# Designing a minibinder for an AMP-binding enzyme C-terminal domain-containing protein

The target is an AMP-binding enzyme C-terminal domain-containing protein from Endopterygota.

Target sequence: MAASTRAVSPTELENLILEIEGIIDAAVVGVPDDLAGEVPRAYVVTKPGQNLNEEDIQKFVSSKVTHYKKLAGGVKFINSIPRNPSGKILRNELKIQHS

Starting binder sequence: GLDVSRLKFPGYNLIPGEGGERLALFKVKDKERPVFYDLMVNAETLEPVSAARRDPDGEEEVSEADKRLIYERVREIAPADFEALRQ

Structure prediction before any mutation:
Amino acid sequence: MAASTRAVSPTELENLILEIEGIIDAAVVGVPDDLAGEVPRAYVVTKPGQNLNEEDIQKFVSSKVTHYKKLAGGVKFINSIPRNPSGKILRNELKIQHS
Amino acid sequence: GLDVSRLKFPGYNLIPGEGGERLALFKVKDKERPVFYDLMVNAETLEPVSAARRDPDGEEEVSEADKRLIYERVREIAPADFEALRQ
Repeated sequence: MAASTRAVSPTELENLILEIEGIIDAAVVGVPDDLAGEVPRAYVVTKPGQNLNEEDIQKFVSSKVTHYKKLAGGVKFINSIPRNPSGKILRNELKIQHS
Repeated sequence: GLDVSRLKFPGYNLIPGEGGERLALFKVKDKERPVFYDLMVNAETLEPVSAARRDPDGEEEVSEADKRLIYERVREIAPADFEALRQ
């Protein structure tokens, strides 16, 4: 698999997901994939009462990015994204807590 | 740069602080650029803690002046959210 020349910025995907109505927080991490080495997975937090599912997010992202930037690792809905007090996402904690 | 007239936000999320306080994270969108600002507010005191600019290349902290501008704009357009934080 082509790695560094096709690397995906987590921030780019996170910002794109955040444009979806009803999403208040998003984190993208690399998760293992047998063929690609790593693929992006999104963890999302929605406003209370929102009726979003993975398909909604996948369709939006797919319409905006090239194929290798798609969320091949899936989308998980969680209550909160672990962050330090400066707001930086604790990506390793996220993988451990919501693998 | 920063143009506060272009800012909107989809909401905020509460996260726990180290001292047991609540922190409110506002994800603030620039309507015309692929940029978000992460504004962190102490939910107990309602004072701004930090702000960072996030774009496709990464994230970096903004100046203290820009943090204040973002904070004041968010407070101006989202007074109901600040009322809710007082609860």

All structures and binding effects described here are computed rather than measured.

## N42D

Problem: Binder N42 lies in the third strand and has no lasting contact with the target. Is predicted binding enhanced by N42D?

Solution: No, it is essentially unaltered. D42 also stays clear of the target, which probably explains why the added charge is tolerated. Elsewhere, binder E18 stops packing on target P85. The starting design is kept.

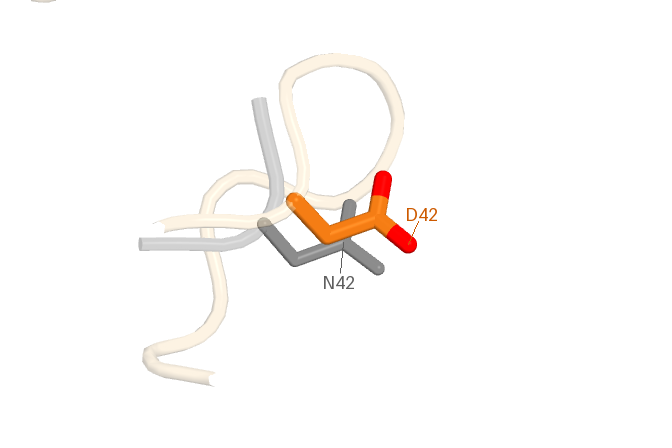
N42D, with no target residue near enough to draw; close-ups show the old side chain in gray, the new one in orange and target residues in blue. In every panel, a dashed line is a polar contact in that particular model; the text goes by what most predictions agree on, which may be fewer bonds.

## M40L

Problem: Binder M40, in the third strand, grazes the target loop from N84 to G87. If we introduce M40L, should we expect the binder to improve?

Solution: No, expect no meaningful change. L40 packs against target S86, but exchanging one hydrophobic side chain for another seems to add little here. M40 stays.

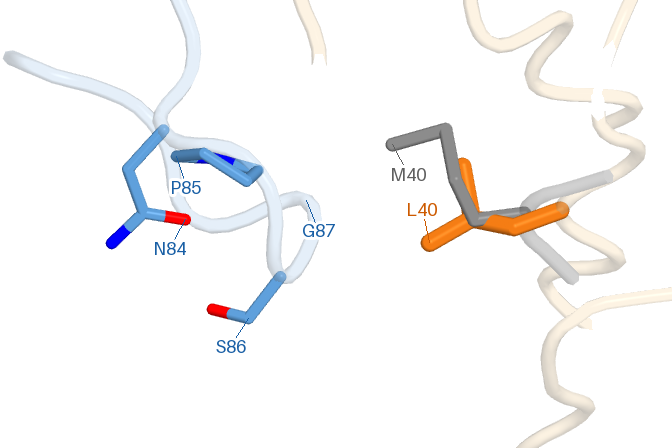
M40L beside target N84, P85, S86 and G87.

## E18D

Problem: Binder E18 sits in a loop and rests against target P85. After E18D, how well is the binder predicted to bind?

Solution: Probably about as well as before. D18 keeps both the charge and the contact with target P85, so the extra length of glutamate appears unnecessary. The substitution is not adopted.

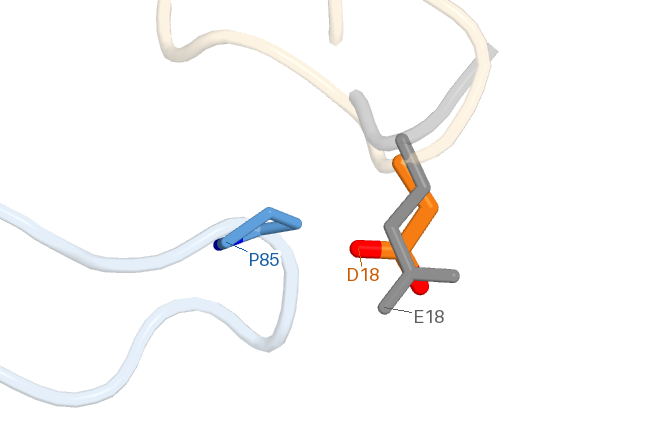
E18D near target P85, with the old binder laid onto the new pose.

## D38E+R54D+P56L

Problem: Binder D38, in the third strand, forms a salt bridge with target R83. Binder R54, in the fourth, pairs with target E14 and makes a backbone hydrogen bond with N15, although it lies near the like-charged R91. The binder's loop residue P56 has a backbone hydrogen bond with target S9. With D38E+R54D+P56L, would the modelled complex be more or less stable?

Solution: Less stable, and the variant is dropped. The binder cannot be placed reliably, so its new contacts are unknown. R54D may turn attraction to target E14 into repulsion, but its effect cannot be separated from the other two.

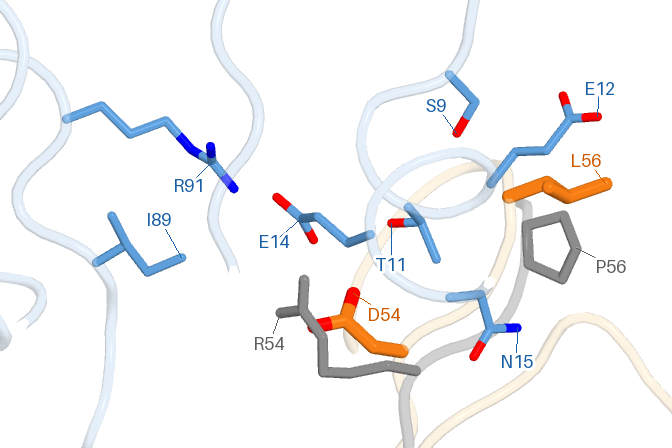
R54D and P56L with target S9, T11, E12, E14, N15, I89 and R91.

## L25D+K27F+V49W

Problem: In the binder's second strand, L25 packs against target R83, while K27 lies on target L18 and forms a salt bridge with target D25, close to the positive R83. Binder V49, in the fourth strand, only brushes target P85. Is predicted binding enhanced by L25D+K27F+V49W?

Solution: No, it is greatly diminished, and no dependable binding arrangement emerges. The variant removes a positive charge and adds a negative one near target D25, and it introduces two bulky rings. Any of these could be responsible. None is kept.

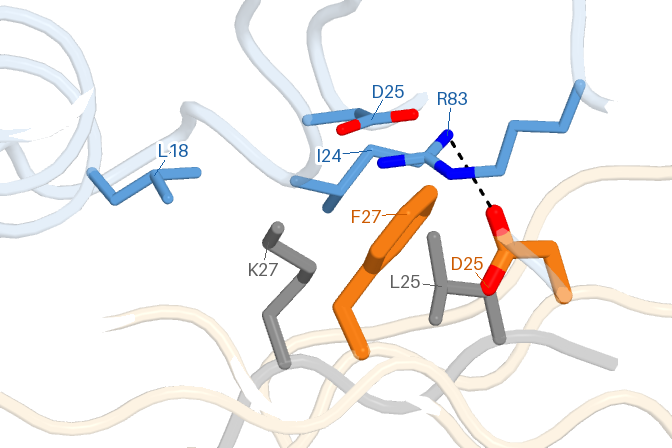
K27F and L25D with target L18, I24, D25 and R83.

## I15M

Problem: Binder I15, a loop residue, packs against target R83. If we introduce I15M, should we expect the binder to improve?

Solution: No, expect a decline. The binder's position becomes uncertain. Methionine is also hydrophobic, but it is longer and more flexible, so shape may matter here more than hydrophobicity alone. I15 stays.

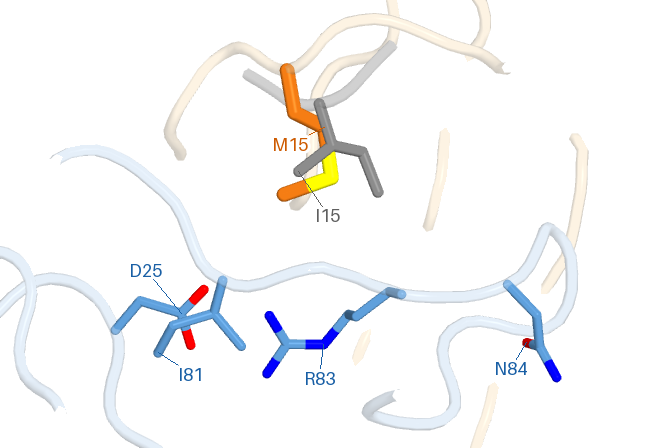
I15M with target D25, I81, R83 and N84.

## P10K+E18A+D38P

Problem: Binder P10, in the first strand, has a backbone hydrogen bond with target K47. Binder E18 rests on target P85, and binder D38 pairs with target R83. After P10K+E18A+D38P, how well is the binder predicted to bind?

Solution: Probably about as well as before. K10 forms a salt bridge with target E21, A18 hardly reaches target P85, and P38 has no regular partner. Binder K27 leaves target L18 and hydrogen-bonds to the backbone of I24, while binder R54 gains a hydrogen bond to target N15. Gains may offset losses, and the D38 salt bridge appears dispensable in this combination. The starting design remains the best design so far.

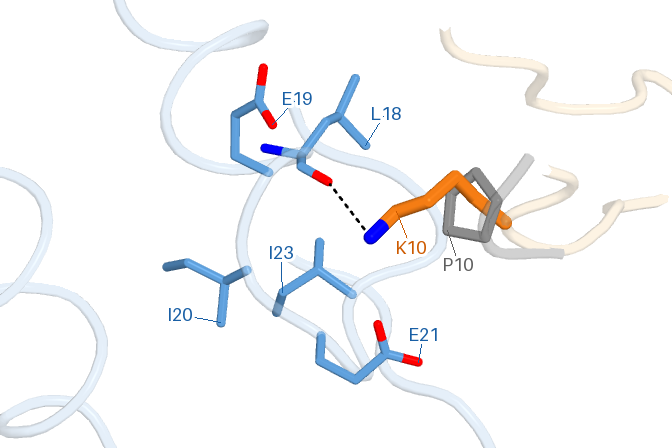
P10K with target L18, E19, I20, E21 and I23.

## K27Y

Problem: Binder K27 lays its carbon chain on target L18 and offers its charge to target D25, with target R83 nearby. With K27Y, would the modelled complex be more or less stable?

Solution: Less stable, with no trustworthy placement of the binder. Tyrosine avoids repulsion from target R83, but it cannot form a salt bridge and may be too broad for the site. K27 is retained.

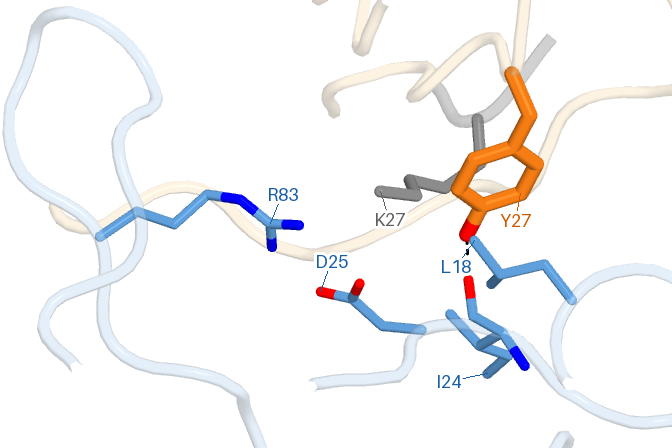
K27Y with target L18, I24, D25 and R83.

## E59D

Problem: Binder E59 lies in a loop and makes only glancing contact with target K88. Is predicted binding enhanced by E59D?

Solution: Yes, it is enhanced. The shorter D59 lightly touches target T11, and elsewhere binder N13 gains packing against target D25. These small shifts do not clearly explain the gain. E59D is carried forward as the best design so far.

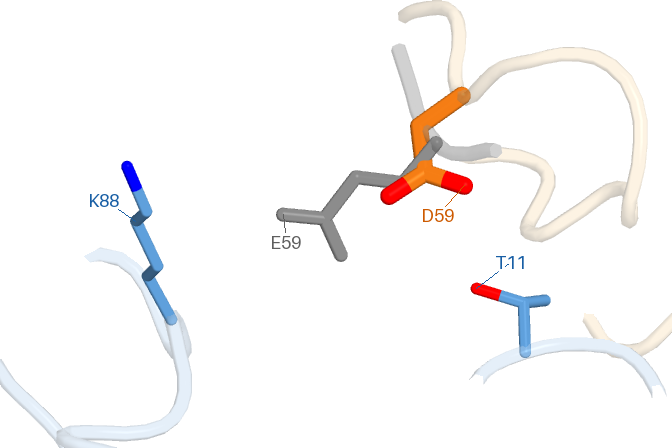
E59D with target T11 and K88.

## N13M+I15Q+P56N

Problem: In the best design so far, binder N13, in the first strand, packs against target D25 and hydrogen-bonds to it. Binder I15 lies on target R83, and binder P56 on target E12. If we introduce N13M+I15Q+P56N, should we expect the binder to improve?

Solution: No, expect a decline. The binder shifts on the target. M13 packs on target I24 and D25 without the hydrogen bond, and Q15 only skims target D25, I81 and R83. N56 keeps the contact with target E12 and makes a backbone hydrogen bond with S9.

Binder K27 and D38 gain salt bridges with target D25 and R83, respectively, but binder E18 and L23 both leave target P85. Looser packing along that target loop may outweigh the new charge pairs, though no single substitution can be blamed. The variant is set aside.

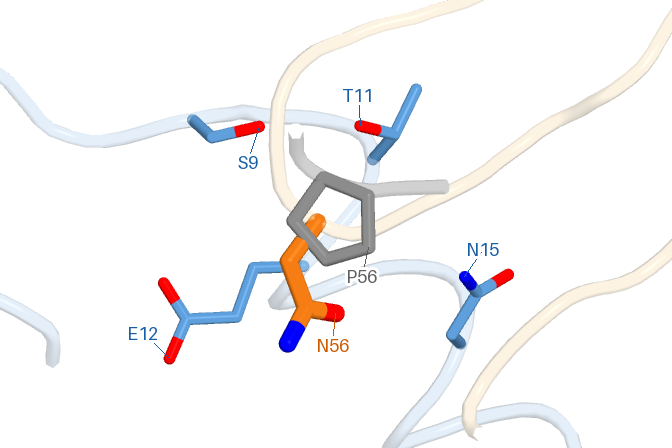
P56N with target S9, T11, E12 and N15.

## K27M

Problem: In the best design so far, binder K27 packs on target L18 and sits near the like-charged R83. After K27M, how well is the binder predicted to bind?

Solution: Probably less well than before. M27 packs against target D25 instead of L18. Methionine resembles lysine in shape but is neutral, which suggests that a positive charge helps beside this acidic residue, even though the current model shows no steady salt bridge from K27. Lysine stays.

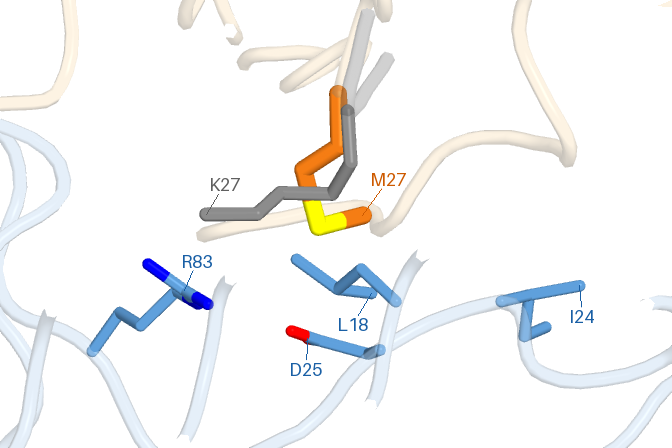
K27M with target L18, I24, D25 and R83.

## A52N

Problem: Binder A52, in the fourth strand, has no consistent partner on the target. With A52N, would the modelled complex be more or less stable?

Solution: About equally stable. N52 finds no partner either, so its amide apparently adds nothing to the interface. A52 is kept.

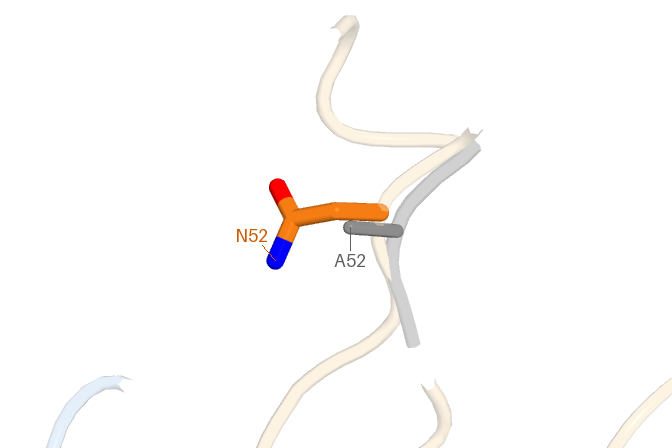
A52N, with no target residue close enough to be drawn.

## P79A

Problem: Binder P79 lies in the second helix and does not engage the target. Is predicted binding enhanced by P79A?

Solution: No, it is essentially unaltered. Alanine generally suits a helix, but A79 also makes no lasting target contact, and any benefit to the fold does not show in the outcome. The substitution is not adopted.

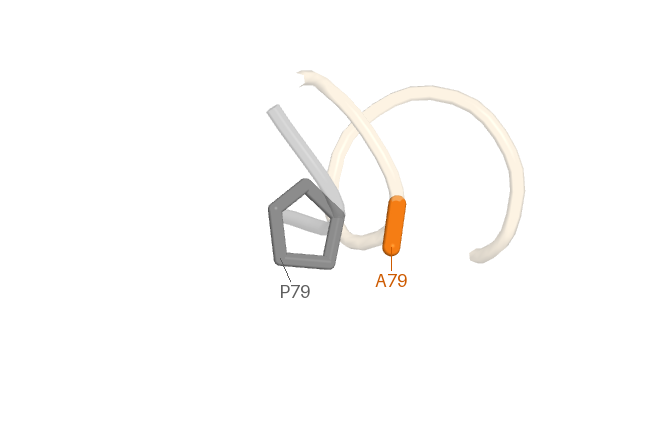
P79A, with no target residue within drawing range.

## F36L

Problem: Binder F36, in the third strand, packs against N15 and L18 on a target helix. If we introduce F36L, should we expect the binder to improve?

Solution: No, expect no meaningful change. L36 covers the same target residues, suggesting that this patch does not need an aromatic ring. F36 stays.

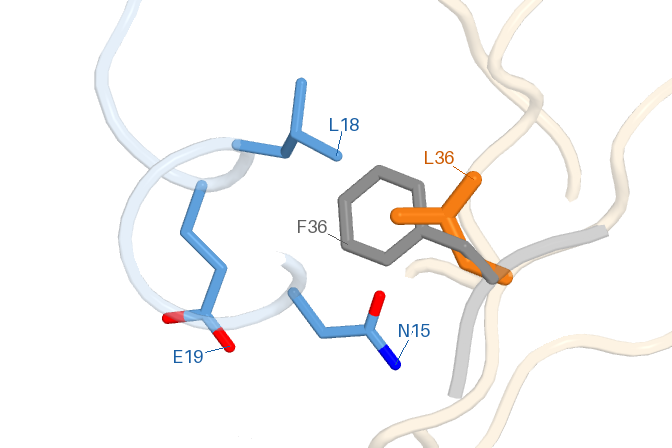
F36L with target N15, L18 and E19.

## F36M

Problem: The ring of binder F36 rests on target N15 and L18. After F36M, how well is the binder predicted to bind?

Solution: Probably about as well as before. M36 preserves both contacts. Phenylalanine, leucine and methionine perform alike, so hydrophobic cover seems to count for more than exact shape. The best design so far is unchanged.

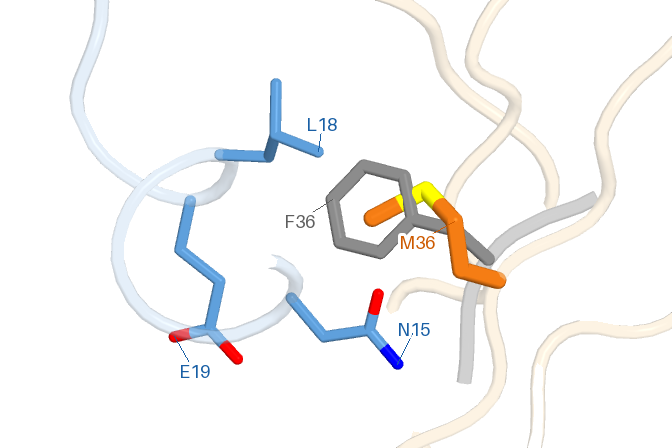
F36M with target N15, L18 and E19.

## K27N

Problem: Binder K27 reaches across target L18, with its charge near target R83. With K27N, would the modelled complex be more or less stable?

Solution: Less stable, and the way the binder docks is left unresolved. Asparagine lacks both the reach and the charge of lysine. Aromatic, hydrophobic and polar replacements have each done worse alone, and the lost positive charge they share is a plausible cause. K27 remains.

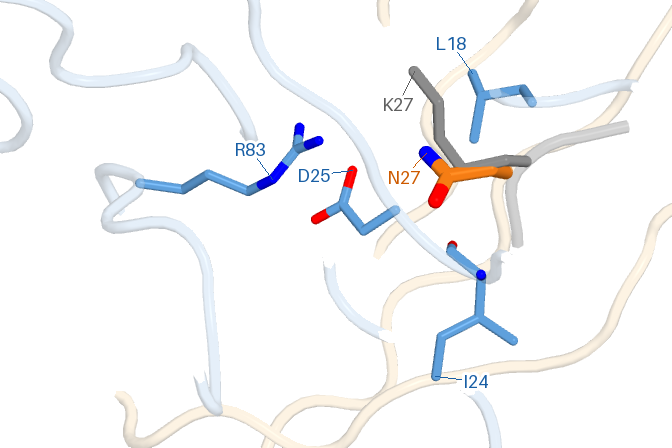
K27N with target L18, I24, D25 and R83.

## K8R+P10I+I15V

Problem: In the binder's first strand, K8 has no regular target contact, while P10 packs on target I24 and makes a backbone hydrogen bond with K47. Binder I15 lies against target R83. Is predicted binding enhanced by K8R+P10I+I15V?

Solution: Yes, it is greatly enhanced. R8 grazes target E19, I10 keeps the backbone bond with target K47, and V15 lightly touches target S80 and I81. Their neighbors also rearrange: binder N13 moves from target D25 to I24, binder P16 packs on target P82, and binder L25 packs on target D25. Binder E18 loses its contact with target P85.

The smaller valine may let its loop settle against the target, which would fit the declines seen with the longer methionine and, in combination, glutamine. However, none of these three substitutions is tested alone, so the credit belongs to the set. All are carried forward with E59D.

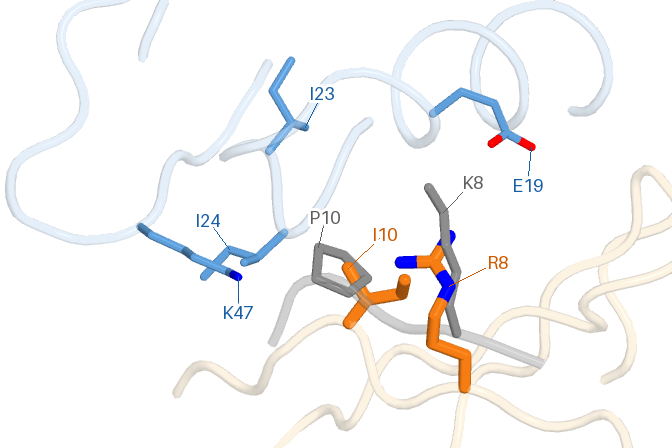
P10I and K8R with target E19, I23, I24 and K47.

## A52N+D59E+A84R

Problem: In the best design so far, binder D59 packs against target T11 and hydrogen-bonds to it. Binder A52 and A84, the latter in the second helix, have no steady target contacts. If we introduce A52N+D59E+A84R, should we expect the binder to improve?

Solution: No, expect no meaningful change. N52 hydrogen-bonds to the backbone of target S86, E59 only brushes target T11, and R84 finds no partner. Among other shifts, binder N13 trades packing on target I24 for a hydrogen bond to the backbone of N79, and binder P16 leaves target P82. The exchanges seem to balance, and the variant is not kept.

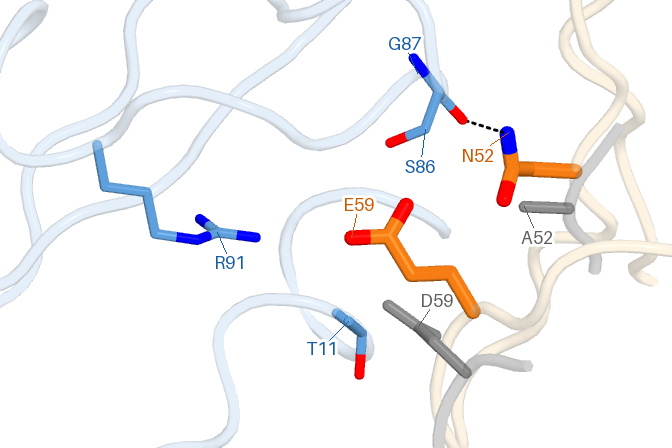
D59E and A52N with target T11, S86, G87 and R91.

## D59E

Problem: Binder D59 rests on target T11 and shares a hydrogen bond with it. After D59E alone, how well is the binder predicted to bind?

Solution: Probably about as well as before. E59 reaches target R91 to form a salt bridge, but it also approaches the negative E14. Binder N13, F36 and P56 gain contacts, while binder P16, L23 and M40 lose packing along the target loop from P82 to G87. The earlier advantage of aspartate does not recur, so it may depend on the rest of the binder. D59 stays.

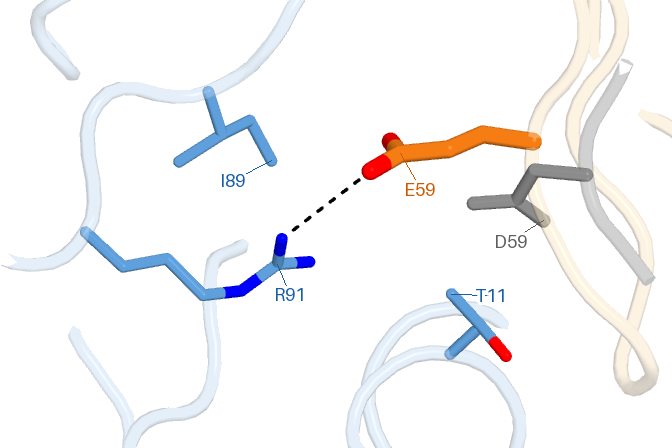
D59E with target T11, I89 and R91.

## The resulting design

The best design overall carries K8R+P10I+I15V+E59D. It is predicted to bind far better than the starting design, and its interface is modelled with confidence.

Final binder sequence: GLDVSRLRFIGYNLVPGEGGERLALFKVKDKERPVFYDLMVNAETLEPVSAARRDPDGDEEVSEADKRLIYERVREIAPADFEALRQ

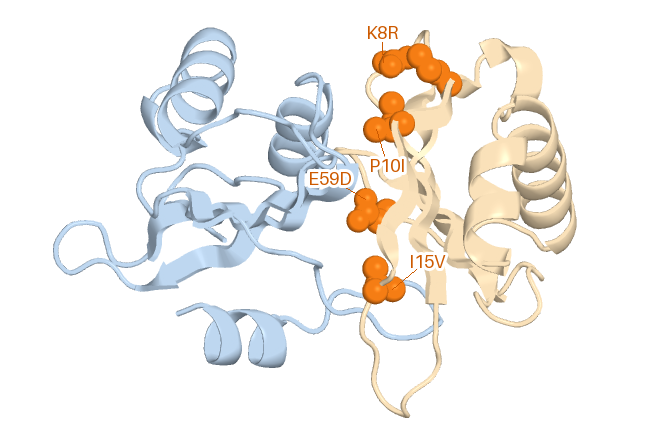
The whole final complex, with the target in pale blue, the binder in pale orange and side chains that differ from the start as orange spheres.

## What this target wants from a binder

The predictions favor lysine at binder position 27, where it packs on target L18 and pairs with target D25 despite the nearby R83. Beside it, binder L25 also packs on target D25.

Along the target loop from P82 to G87, the model relies on mostly nonpolar packing from binder P16, L23, M40 and V49, with backbone hydrogen bonds involving P16 and hydrogen bonds from S50. Binder D38 pairs with target R83, though one combination tolerates its loss. Compact V15 is favored together with R8 and I10, and this part of the binder meets target I24 through N13 and target K47 through I10.

On the target helix, the predictions favor a sizeable hydrophobic residue at binder position 36 over N15 and L18. Positive side chains at binder positions 29 and 54 pair with target E19 and E14, although neither is tested alone. Either acidic residue serves at binder position 59 in the final design, while positions 18, 42, 52 and 79 tolerate the substitutions tried.

The predictions argue against neutral replacements for binder K27 and longer side chains at position 15, and they suggest caution with acidic residues at binder positions 25 and 54. A new salt bridge alone is no reason to expect improvement, especially when packing is lost elsewhere.